The binder covers a mixed surface on the DUF4176 domain-containing protein from Enorma: a helical stretch that runs from hydrophobic side chains to exposed glutamates, and a neighbouring strand with backbone groups open to hydrogen bonding. It is an antibody Fv, examined here through a ranked series of variants. Every structure and binding outcome below is predicted by computation, and none is measured.

Target: MVKIDAWLPVGSVVHIEGDDGLVAVTGYMQQDAGSGRLWDYVGVPYPMGWQGPGKDVMFDRESVDCLYYVGMQDEDSVRMLDMLTATEPAYYQAKYETRTELGLPVDDVKARLAACKARRS

Starting binder: VH: EVQLVQSGAEVKKPGESLKISCKGSGYTDTKYWIGWVRQMPGKGLEWMGIIHPKHSIIRYSPSFQGQVTISADKSITTAYLQWSSLKASDTAMYYCARISRRLFYAFDYWGQGTLVTVSS VL: DIVMTQTPLSSPVTLGQPASISCRSSQSLVLFNIPKSLSWLQQRPGQPPRLLIYKVSNRFSGVPDRFSGSGAGTDFTLKISRVEAEDVGVYYCMQSLLNIYTFGGGTKVEIK

This is the structural model for those sequences.
């Protein structure tokens, strides 16, 4: 299984482990208003699209098990993905703290933080 | 009723150590962070850091990293702020406040403040 | 570093008249799908701060409905529809983003 280590552009279509259908990526670094839980991606059911509040799919980079389509890649997309990468240390630190508070597994977040440190070198 | 009760005012000399406390009551501490806020005489509010007492997770403001120690004793629902060596510039009012995730990390309840005076 | 800039520094207001306080963040709050924790605090003379507004526009329990919050992106506003004598004090905005907390410099509301 190929790990997708880069942030996917908006409009990418993926399968998420354990899901019956496909998801189109619509956003990043989504925080759940109720729990405060942080999710790497937010998306909508493919091909139905946005179906109103509460129908969005929130998921993490580690849950993506298949990539069906890579969204549009232009200079604006590249700049957005570069900003996400630059934000990773602060984002994953907060995600680690929030998951610890909620009693959720932290192994993947720790790995992301370690990867951020390695890239600094 | 949610209450944060802070330890009493302190008069200290430069170089002395100090530990002040913030005791919470009327809520379950497993869901709430405690923040420490400084207010220098005649000045605004400054965030110093936060602690989750149950999980012992601490985040310092960069301006206060290495300058103070934040700690907690979850068995008595108490957070602490301490200095190993006070300076005259540490003279200020110090507040603790509860951070509520349900209110999107607002400081919903505040302690009465602890005045710390450091002078020769 | 995020900077929260409040204007005006002082707002003298006639009793019964409205007051409006602005807060601007140096960081765009719409860049990510993280709801910005923008809140407003009131500090009356000689008292600790108290929460007025959380999540931009929601009044905290016990806060009179003459207080309202609004805003988006980097620009936020606290309004007092009819200033009363008890509203004298200093008002602070505060932002939380990724467990970093930043206060505005404060706005003093006083009766003229």
């Amino acid at each position: 299984m190929v790990k997708i280590d880069a942030w996917l552009p908006v409009g990418s279509v993926v399968h998420i482990e354990g899901d019956d259908g496909l998801v189109a990526v619509t956003g990043y670094m989504q925080q759940d208003a109720g729990s405060g839980r942080l999710w790497d991606y937010v998306g909508v059911p493919y091909p139905m699209g946005w179906q109103g509040p509460g129908k969005d799919v929130m998921f993490d980079r580690e849950s993506v098990d298949c990539l069906y389509y890579v969204g549009m890649q232009d200079e604006d997309s590249v700049r957005m993905l570069d900003m996400l990468t630059a934000t990773e240390p602060a984002y994953y630190q907060a995600k680690y703290e929030t998951r610890t508070e909620l009693g959720l597994p932290v192994d993947d977040v720790k790995a992301r933080l370690a990867a951020c440190k390695a890239r600094r070198s | 009723e949610v209450q944060l009760v802070q330890s009493g005012a302190e008069v200290k000399k430069p170089g002395e150590s100090l530990k002040i406390s913030c005791k919470g009551s009327g809520y379950t501490d497993t869901k709430y962070w405690i923040g420490w806020v400084r207010q220098m005489p005649g000045k605004g509010l400054e965030w110093m850091g936060i602690i989750h007492p149950k999980h012992s997770i601490i985040r310092y403001s960069p301006s206060f990293q290495g300058q103070v120690t934040i700690s907690a004793d979850k068995s008595i629902t108490t957070a602490y702020l301490q200095w190993s060596s006070l300076k005259a510039s540490d003279t200020a009012m110090y507040y603790c406040a509860r951070i509520s995730r349900r209110l999107f990390y607002a400081f919903d309840y505040w302690g009465q403040g602890t005045l710390v005076t450091v002078s020769s | 570093d995020i900077v929260m800039t409040q204007t005006p520094l002082s707002s003298p207001v006639t009793l019964g008249q409205p007051a409006s306080i602005s807060c601007r963040s140096s960081q765009s709050l719409v860049l990510f799908n993280i709801p910005k924790s923008l809140s407003w605090l009131q500090q009356r003379p000689g008292q600790p701060p108290r929460l007025l507004i959380y999540k931009v526009s929601n009044r905290f329990s016990g806060v009179p409905d003459r207080f309202s919050g609004s805003g988006a992106g980097t620009d936020f506003t606290l309004k007092i529809s009819r200033v009363e004598a008890e509203d004298v004090g200093v008002y602070y905005c505060m932002q939380s983003l990724l467990n970093i907390y930043t206060f505005g410099g404060g706005t003093k509301v006083e009766i003229k």

Binder residues carry H: for the heavy chain or L: for the light, and target residues have no prefix. Numbering is sequential along each chain. Each mutant is built on, and compared with, the best design so far, called the template.

## Mutant 1: L:F32->I and L:L98->I

With L:F32->I and L:L98->I, the modelled interaction gets much weaker. In the template, L:F32 rests against M29, L84 and T87, while L:L98 covers A90, Y91 and A94. The mutant cannot be placed reliably on the target. Both positions stay hydrophobic, so shape probably matters, though either mutation could be responsible.

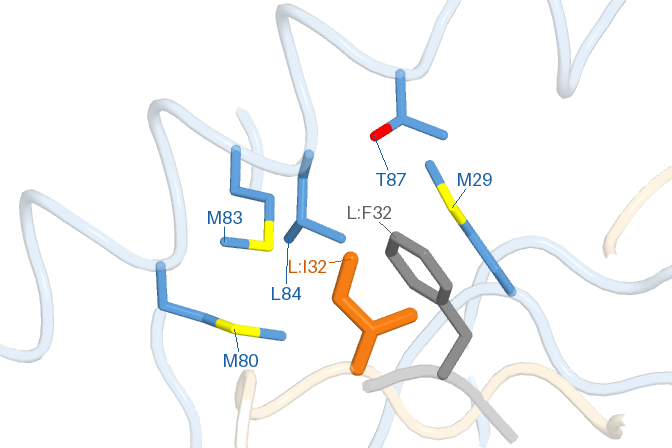
L:F32->I near M29, M83, L84 and T87, with the old side chain gray, the new one orange and target residues blue. Only one of the repeated predictions is pictured each time, with dashes for its possible hydrogen bonds; the text counts only contacts that most of the models share.

## Mutant 2: H:I57->K and H:R59->Y

Pairing H:I57->K with H:R59->Y makes binding far less likely, by the model. H:I57 lies against E97 and T100, and H:R59 forms a salt bridge with E97. No dependable pose emerges for the mutant. Tyrosine cannot supply arginine's charge, and the nearby lysine apparently does not stand in for it.

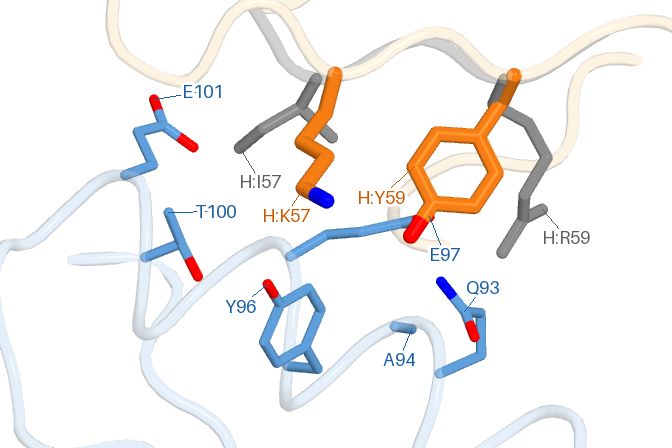
H:I57->K and H:R59->Y laid onto the template's pose, near Q93, E97 and T100.

## Mutant 3: H:R101->L

H:R101->L greatly weakens the modelled interaction. The arginine touches S35, hydrogen-bonds to its backbone and forms a salt bridge with the target's E101. Leucine's side chain can make neither polar interaction, which may be why the binder's position becomes uncertain.

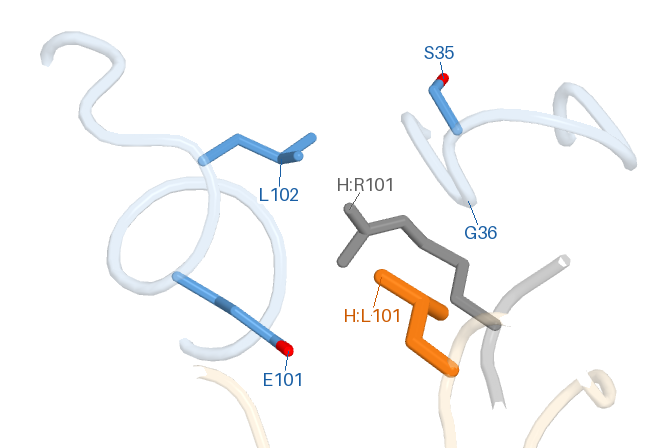
H:R101->L beside S35, G36, E101 and L102.

## Mutant 4: H:H55->F and L:N99->F

The mutant carrying H:H55->F and L:N99->F is about as likely to bind as the template, by the model. The pose shifts: H:F55 meets Q93 where histidine met T100, and L:F99 trades a hydrogen bond to E97 for packing against T87, A90, Y91 and A94.

Elsewhere, H:W33 and H:H52 gain contact with Q93, but H:W33 loses its hydrogen bond to E101 and H:I57 leaves E97 and T100. Gains and losses seem to cancel, and the template stays.

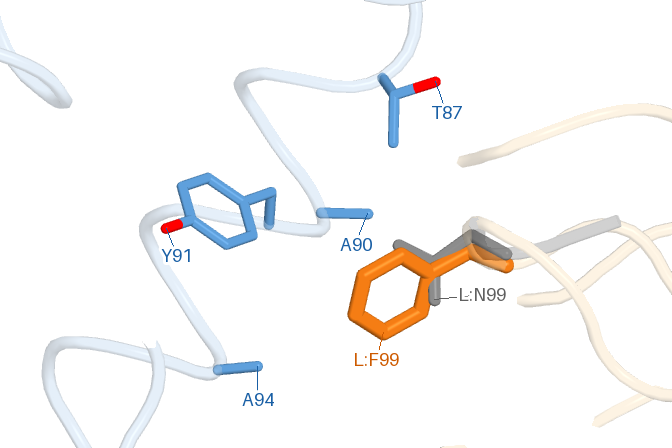
L:N99->F near T87, A90, Y91 and A94, with the old binder laid onto the new pose.

## Mutant 5: H:I57->V and H:Y105->W

After H:I57->V and H:Y105->W, the modelled interaction is much weaker. Valine shortens the side chain that reaches E97 and T100, while tryptophan replaces a tyrosine that hydrogen-bonds to Q31. Either could hurt, and the model offers no trustworthy arrangement to inspect.

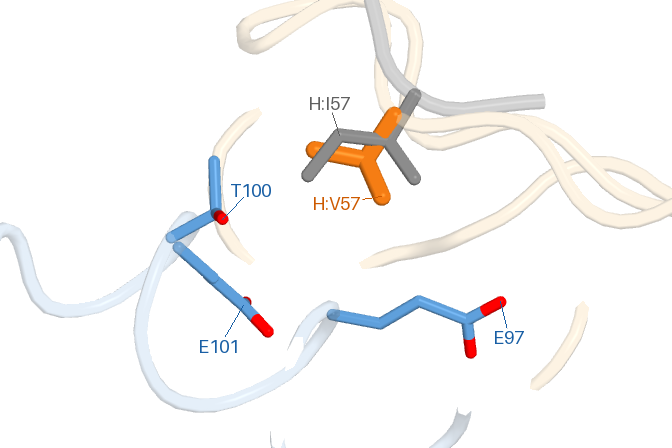
H:I57->V beside E97, T100 and E101.

## Mutant 6: L:I34->Y

L:I34->Y leaves the modelled interaction essentially unchanged. Isoleucine nestles against M29, Q31 and L38, whereas tyrosine only grazes Q30 and Q31. L:N33 also loses its backbone hydrogen bond with Q31. New packing between H:F104 and Q31 may compensate, but the mutation is not kept.

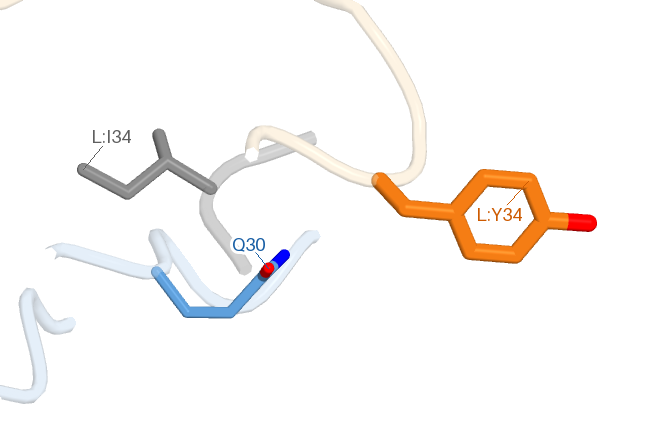
L:I34->Y near Q30, with the old binder laid onto the new pose.

## Mutant 7: H:H52->N and H:R101->L

Together, H:H52->N and H:R101->L make the Fv less likely to bind, by the model. Gone are the histidine ring against E101 and the arginine's links to S35 and E101, and the pose is unresolved. The drop is smaller than with H:R101->L alone, which the contacts do not explain.

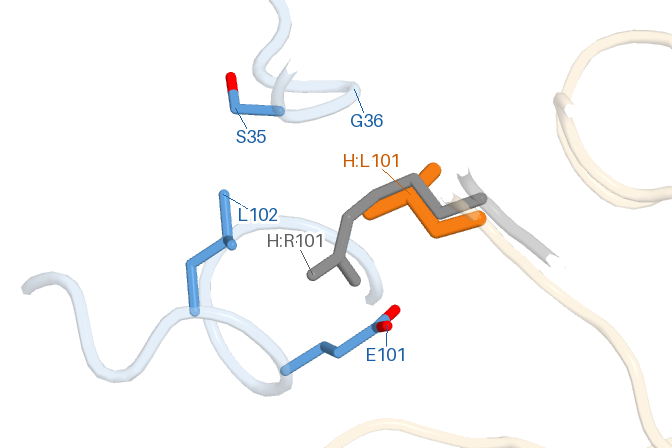
H:R101->L with S35, G36, E101 and L102.

## Mutant 8: H:R59->H

The modelled interaction weakens sharply with H:R59->H. Histidine is shorter than arginine and mostly uncharged at neutral pH, so it probably cannot maintain the salt bridge to E97. The binder has no well-defined placement.

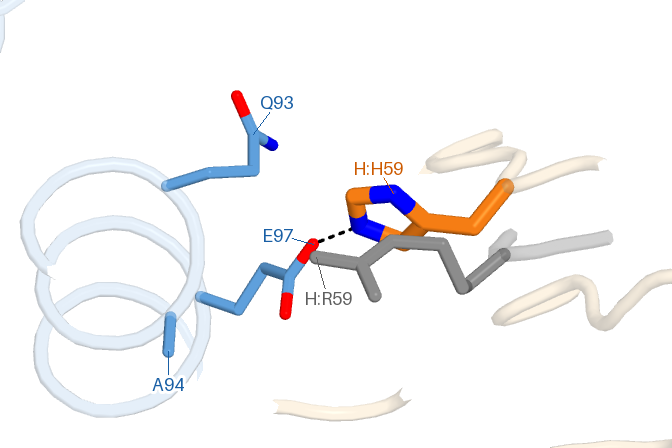
H:R59->H near Q93, A94 and E97.

## Mutant 9: H:R101->G

By the model, H:R101->G makes binding much less likely. Glycine has no side chain to reach S35 or E101, and no reliable pose results. Since leucine also fares badly, the position seems to need arginine's reach and polar tip.

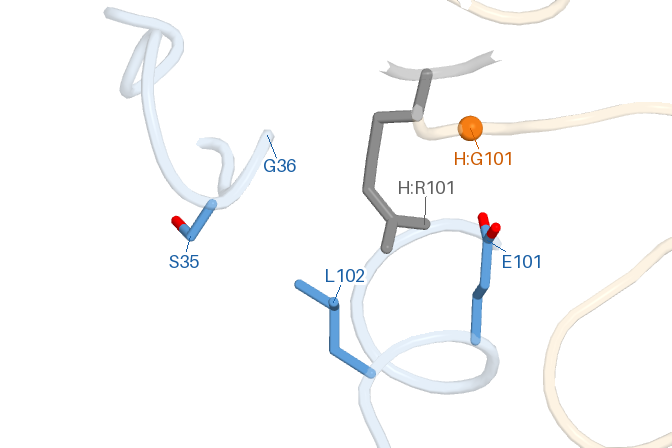
H:R101->G near S35, G36, E101 and L102.

## Mutant 10: H:I57->L

With H:I57->L, the modelled interaction gets stronger. Leucine keeps isoleucine's contacts with E97 and T100 and adds Y96. Branching one carbon farther from the backbone may fit this helix better. Elsewhere, L:N33 gains a backbone hydrogen bond with M29, while packing is lost between H:R101 and S35 and between H:F104 and A33. This mutant becomes the template.

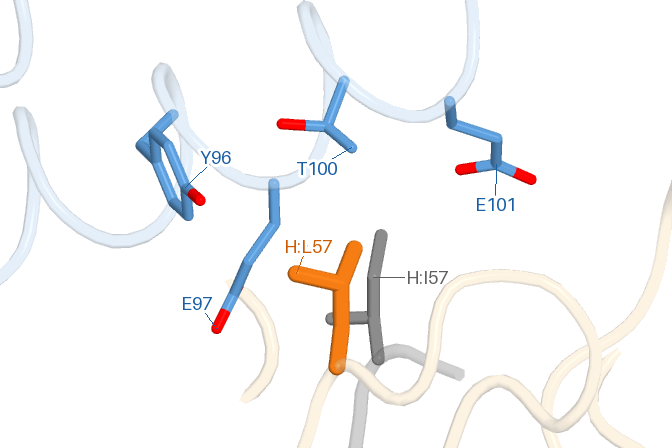
H:I57->L beside Y96, E97, T100 and E101.

## Mutant 11: H:R59->N

H:R59->N leaves the Fv far less likely to bind, by the model. In this template the arginine lies along Q93 and pairs with E97. Asparagine is polar but short and neutral, a likely reason the model cannot settle on a pose.

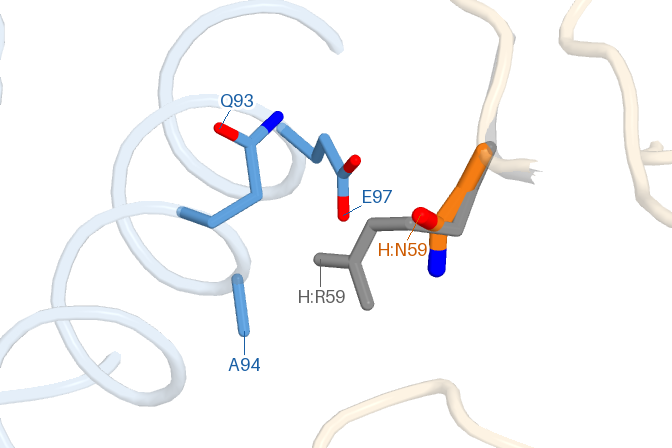
H:R59->N laid onto the template's pose, near Q93, A94 and E97.

## Mutant 12: H:K31->D and L:K36->G

Combining H:K31->D and L:K36->G makes the modelled interaction much stronger. The contacts do not explain it. H:K31 only brushes E101, and aspartate puts a like charge near that glutamate, which is normally unfavorable. Neither lysine nor glycine at L:36 touches the target consistently, and H:Y105 loses its hydrogen bond to Q31.

Glycine might let the light-chain loop sit more comfortably, but neither mutation is tested alone. Both pass into the template.

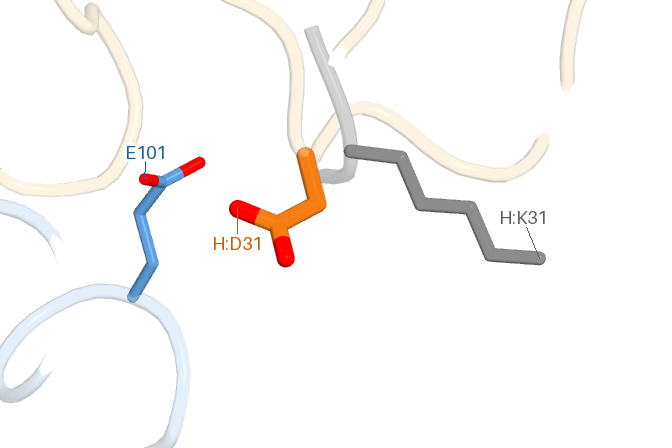
H:K31->D near E101.

## Mutant 13: L:N99->D

L:N99->D gives a much weaker modelled interaction. Asparagine donates a hydrogen bond to E97. Aspartate is similar in size, but lacks that donor and would face the glutamate with a negative charge. Repulsion plausibly accounts for the lack of a clear pose.

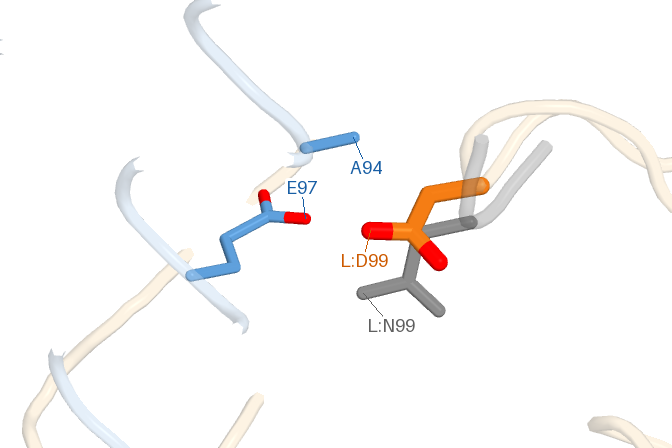
L:N99->D beside A94 and E97.

## Mutant 14: L:F32->I and L:I34->K

Binding becomes far less likely, by the model, with L:F32->I and L:I34->K. In the current template, L:F32 sits among M29, M80, M83, L84 and T87. L:I34 contacts M29, Q31, L38 and Y91, and its backbone hydrogen-bonds with that of M29.

In the shifted pose, L:I32 has no lasting contact and L:K34 just skims Q30. L:N33 loses its hydrogen bonds to the Y28 and M29 backbone, and H:L57 leaves Y96. The light-chain loop seems to lose its grip, and new packing by H:R101 and H:F104 does not make up for it.

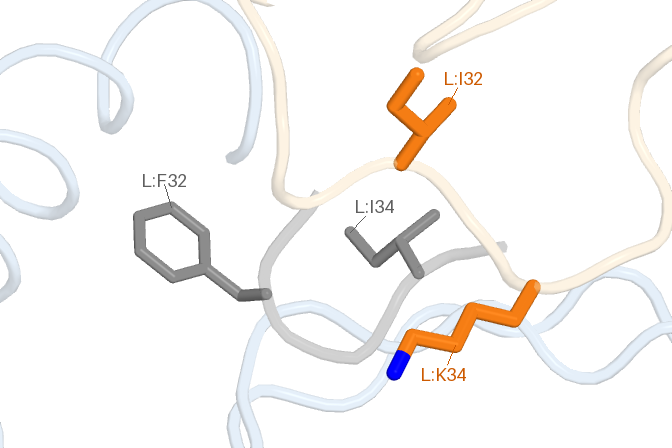
L:F32->I and L:I34->K, with the old binder laid onto the new pose and no target residue close enough to draw.

## Mutant 15: H:H55->T and L:F32->Y

H:H55->T with L:F32->Y weakens the modelled interaction. Threonine keeps histidine's contact with T100 but loses E101. Tyrosine retains most of phenylalanine's packing and hydrogen-bonds to T87 and the M83 backbone, while L:L98 parts from Y91. The new bonds may not repay the cost of burying a hydroxyl, though the heavy-chain mutation could equally be responsible.

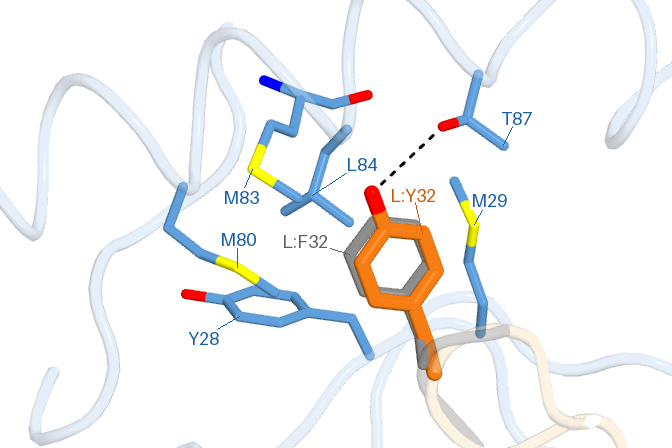
L:F32->Y among Y28, M29, M80, M83, L84 and T87.

## Mutant 16: H:R59->N

On the current template, H:R59->N again makes the modelled interaction much weaker. Without the arginine that meets Q93 and E97, the binder's placement is uncertain. The mutations adopted since mutant 11 apparently do not make that salt bridge dispensable.

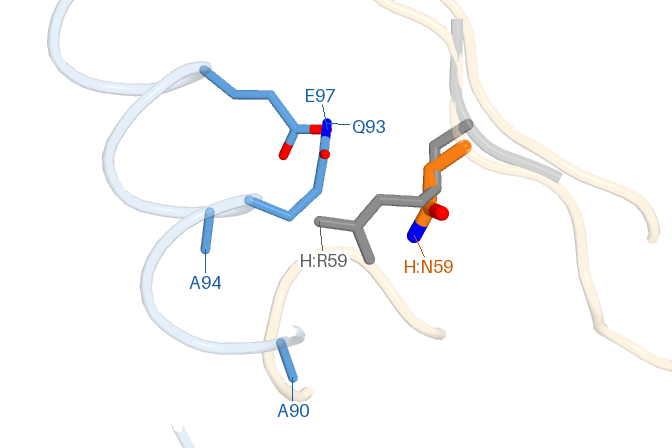
H:R59->N laid onto the template's pose, near A90, Q93, A94 and E97.

## Mutant 17: L:L98->F

The L:L98->F mutant is much less likely to bind, by the model. Phenylalanine keeps leucine's contacts with A90, Y91 and A94 and adds T87, which L:L31 stops touching. H:R59 gains packing against E97. These modest changes do not explain so large a drop, though the ring may crowd its neighbours.

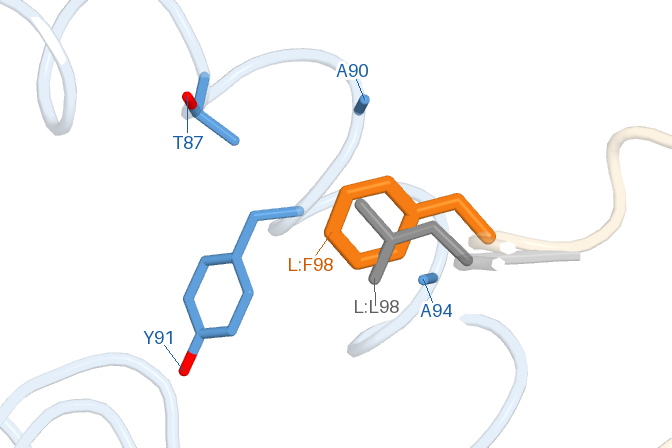
L:L98->F beside T87, A90, Y91 and A94.

## The final design

Mutant 12 ranks best overall, carrying H:K31->D, H:I57->L and L:K36->G. Its interface is confidently predicted, and its modelled interaction is much stronger than the starting binder's.

Final binder: VH: EVQLVQSGAEVKKPGESLKISCKGSGYTDTDYWIGWVRQMPGKGLEWMGIIHPKHSLIRYSPSFQGQVTISADKSITTAYLQWSSLKASDTAMYYCARISRRLFYAFDYWGQGTLVTVSS VL: DIVMTQTPLSSPVTLGQPASISCRSSQSLVLFNIPGSLSWLQQRPGQPPRLLIYKVSNRFSGVPDRFSGSGAGTDFTLKISRVEAEDVGVYYCMQSLLNIYTFGGGTKVEIK

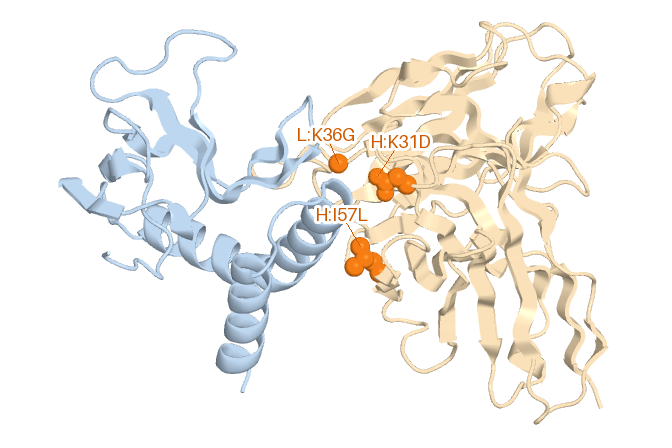
The final complex, with the target pale blue, the binder pale orange and the side chains that differ from the start as orange spheres.

## What this target wants

Around the acidic helix, the predictions favor arginine at H:59 and a neutral hydrogen-bond donor at L:99, both facing E97, with leucine at H:57 against Y96, E97 and T100. They also favor arginine at H:101, which in the final model retains its hydrogen bond to the S35 backbone, though not its salt bridge. The rings of H:W33, H:H52 and H:H55 gather around E101.

On the hydrophobic side, the preferred combination is phenylalanine at L:32 and leucine at L:98, with L:N33 and L:I34 pairing with the strand's backbone. Tyrosine at L:34 is tolerated, as are phenylalanines placed together at H:55 and L:99. H:D31 and L:G36 are favored as a pair, for reasons the contacts leave open.

The predictions argue against replacing either arginine with an uncharged residue, putting an acid at L:99 or enlarging L:98 to phenylalanine. Side-chain shape appears to matter here as well as charge, and added contacts alone do not ensure a stronger modelled interaction.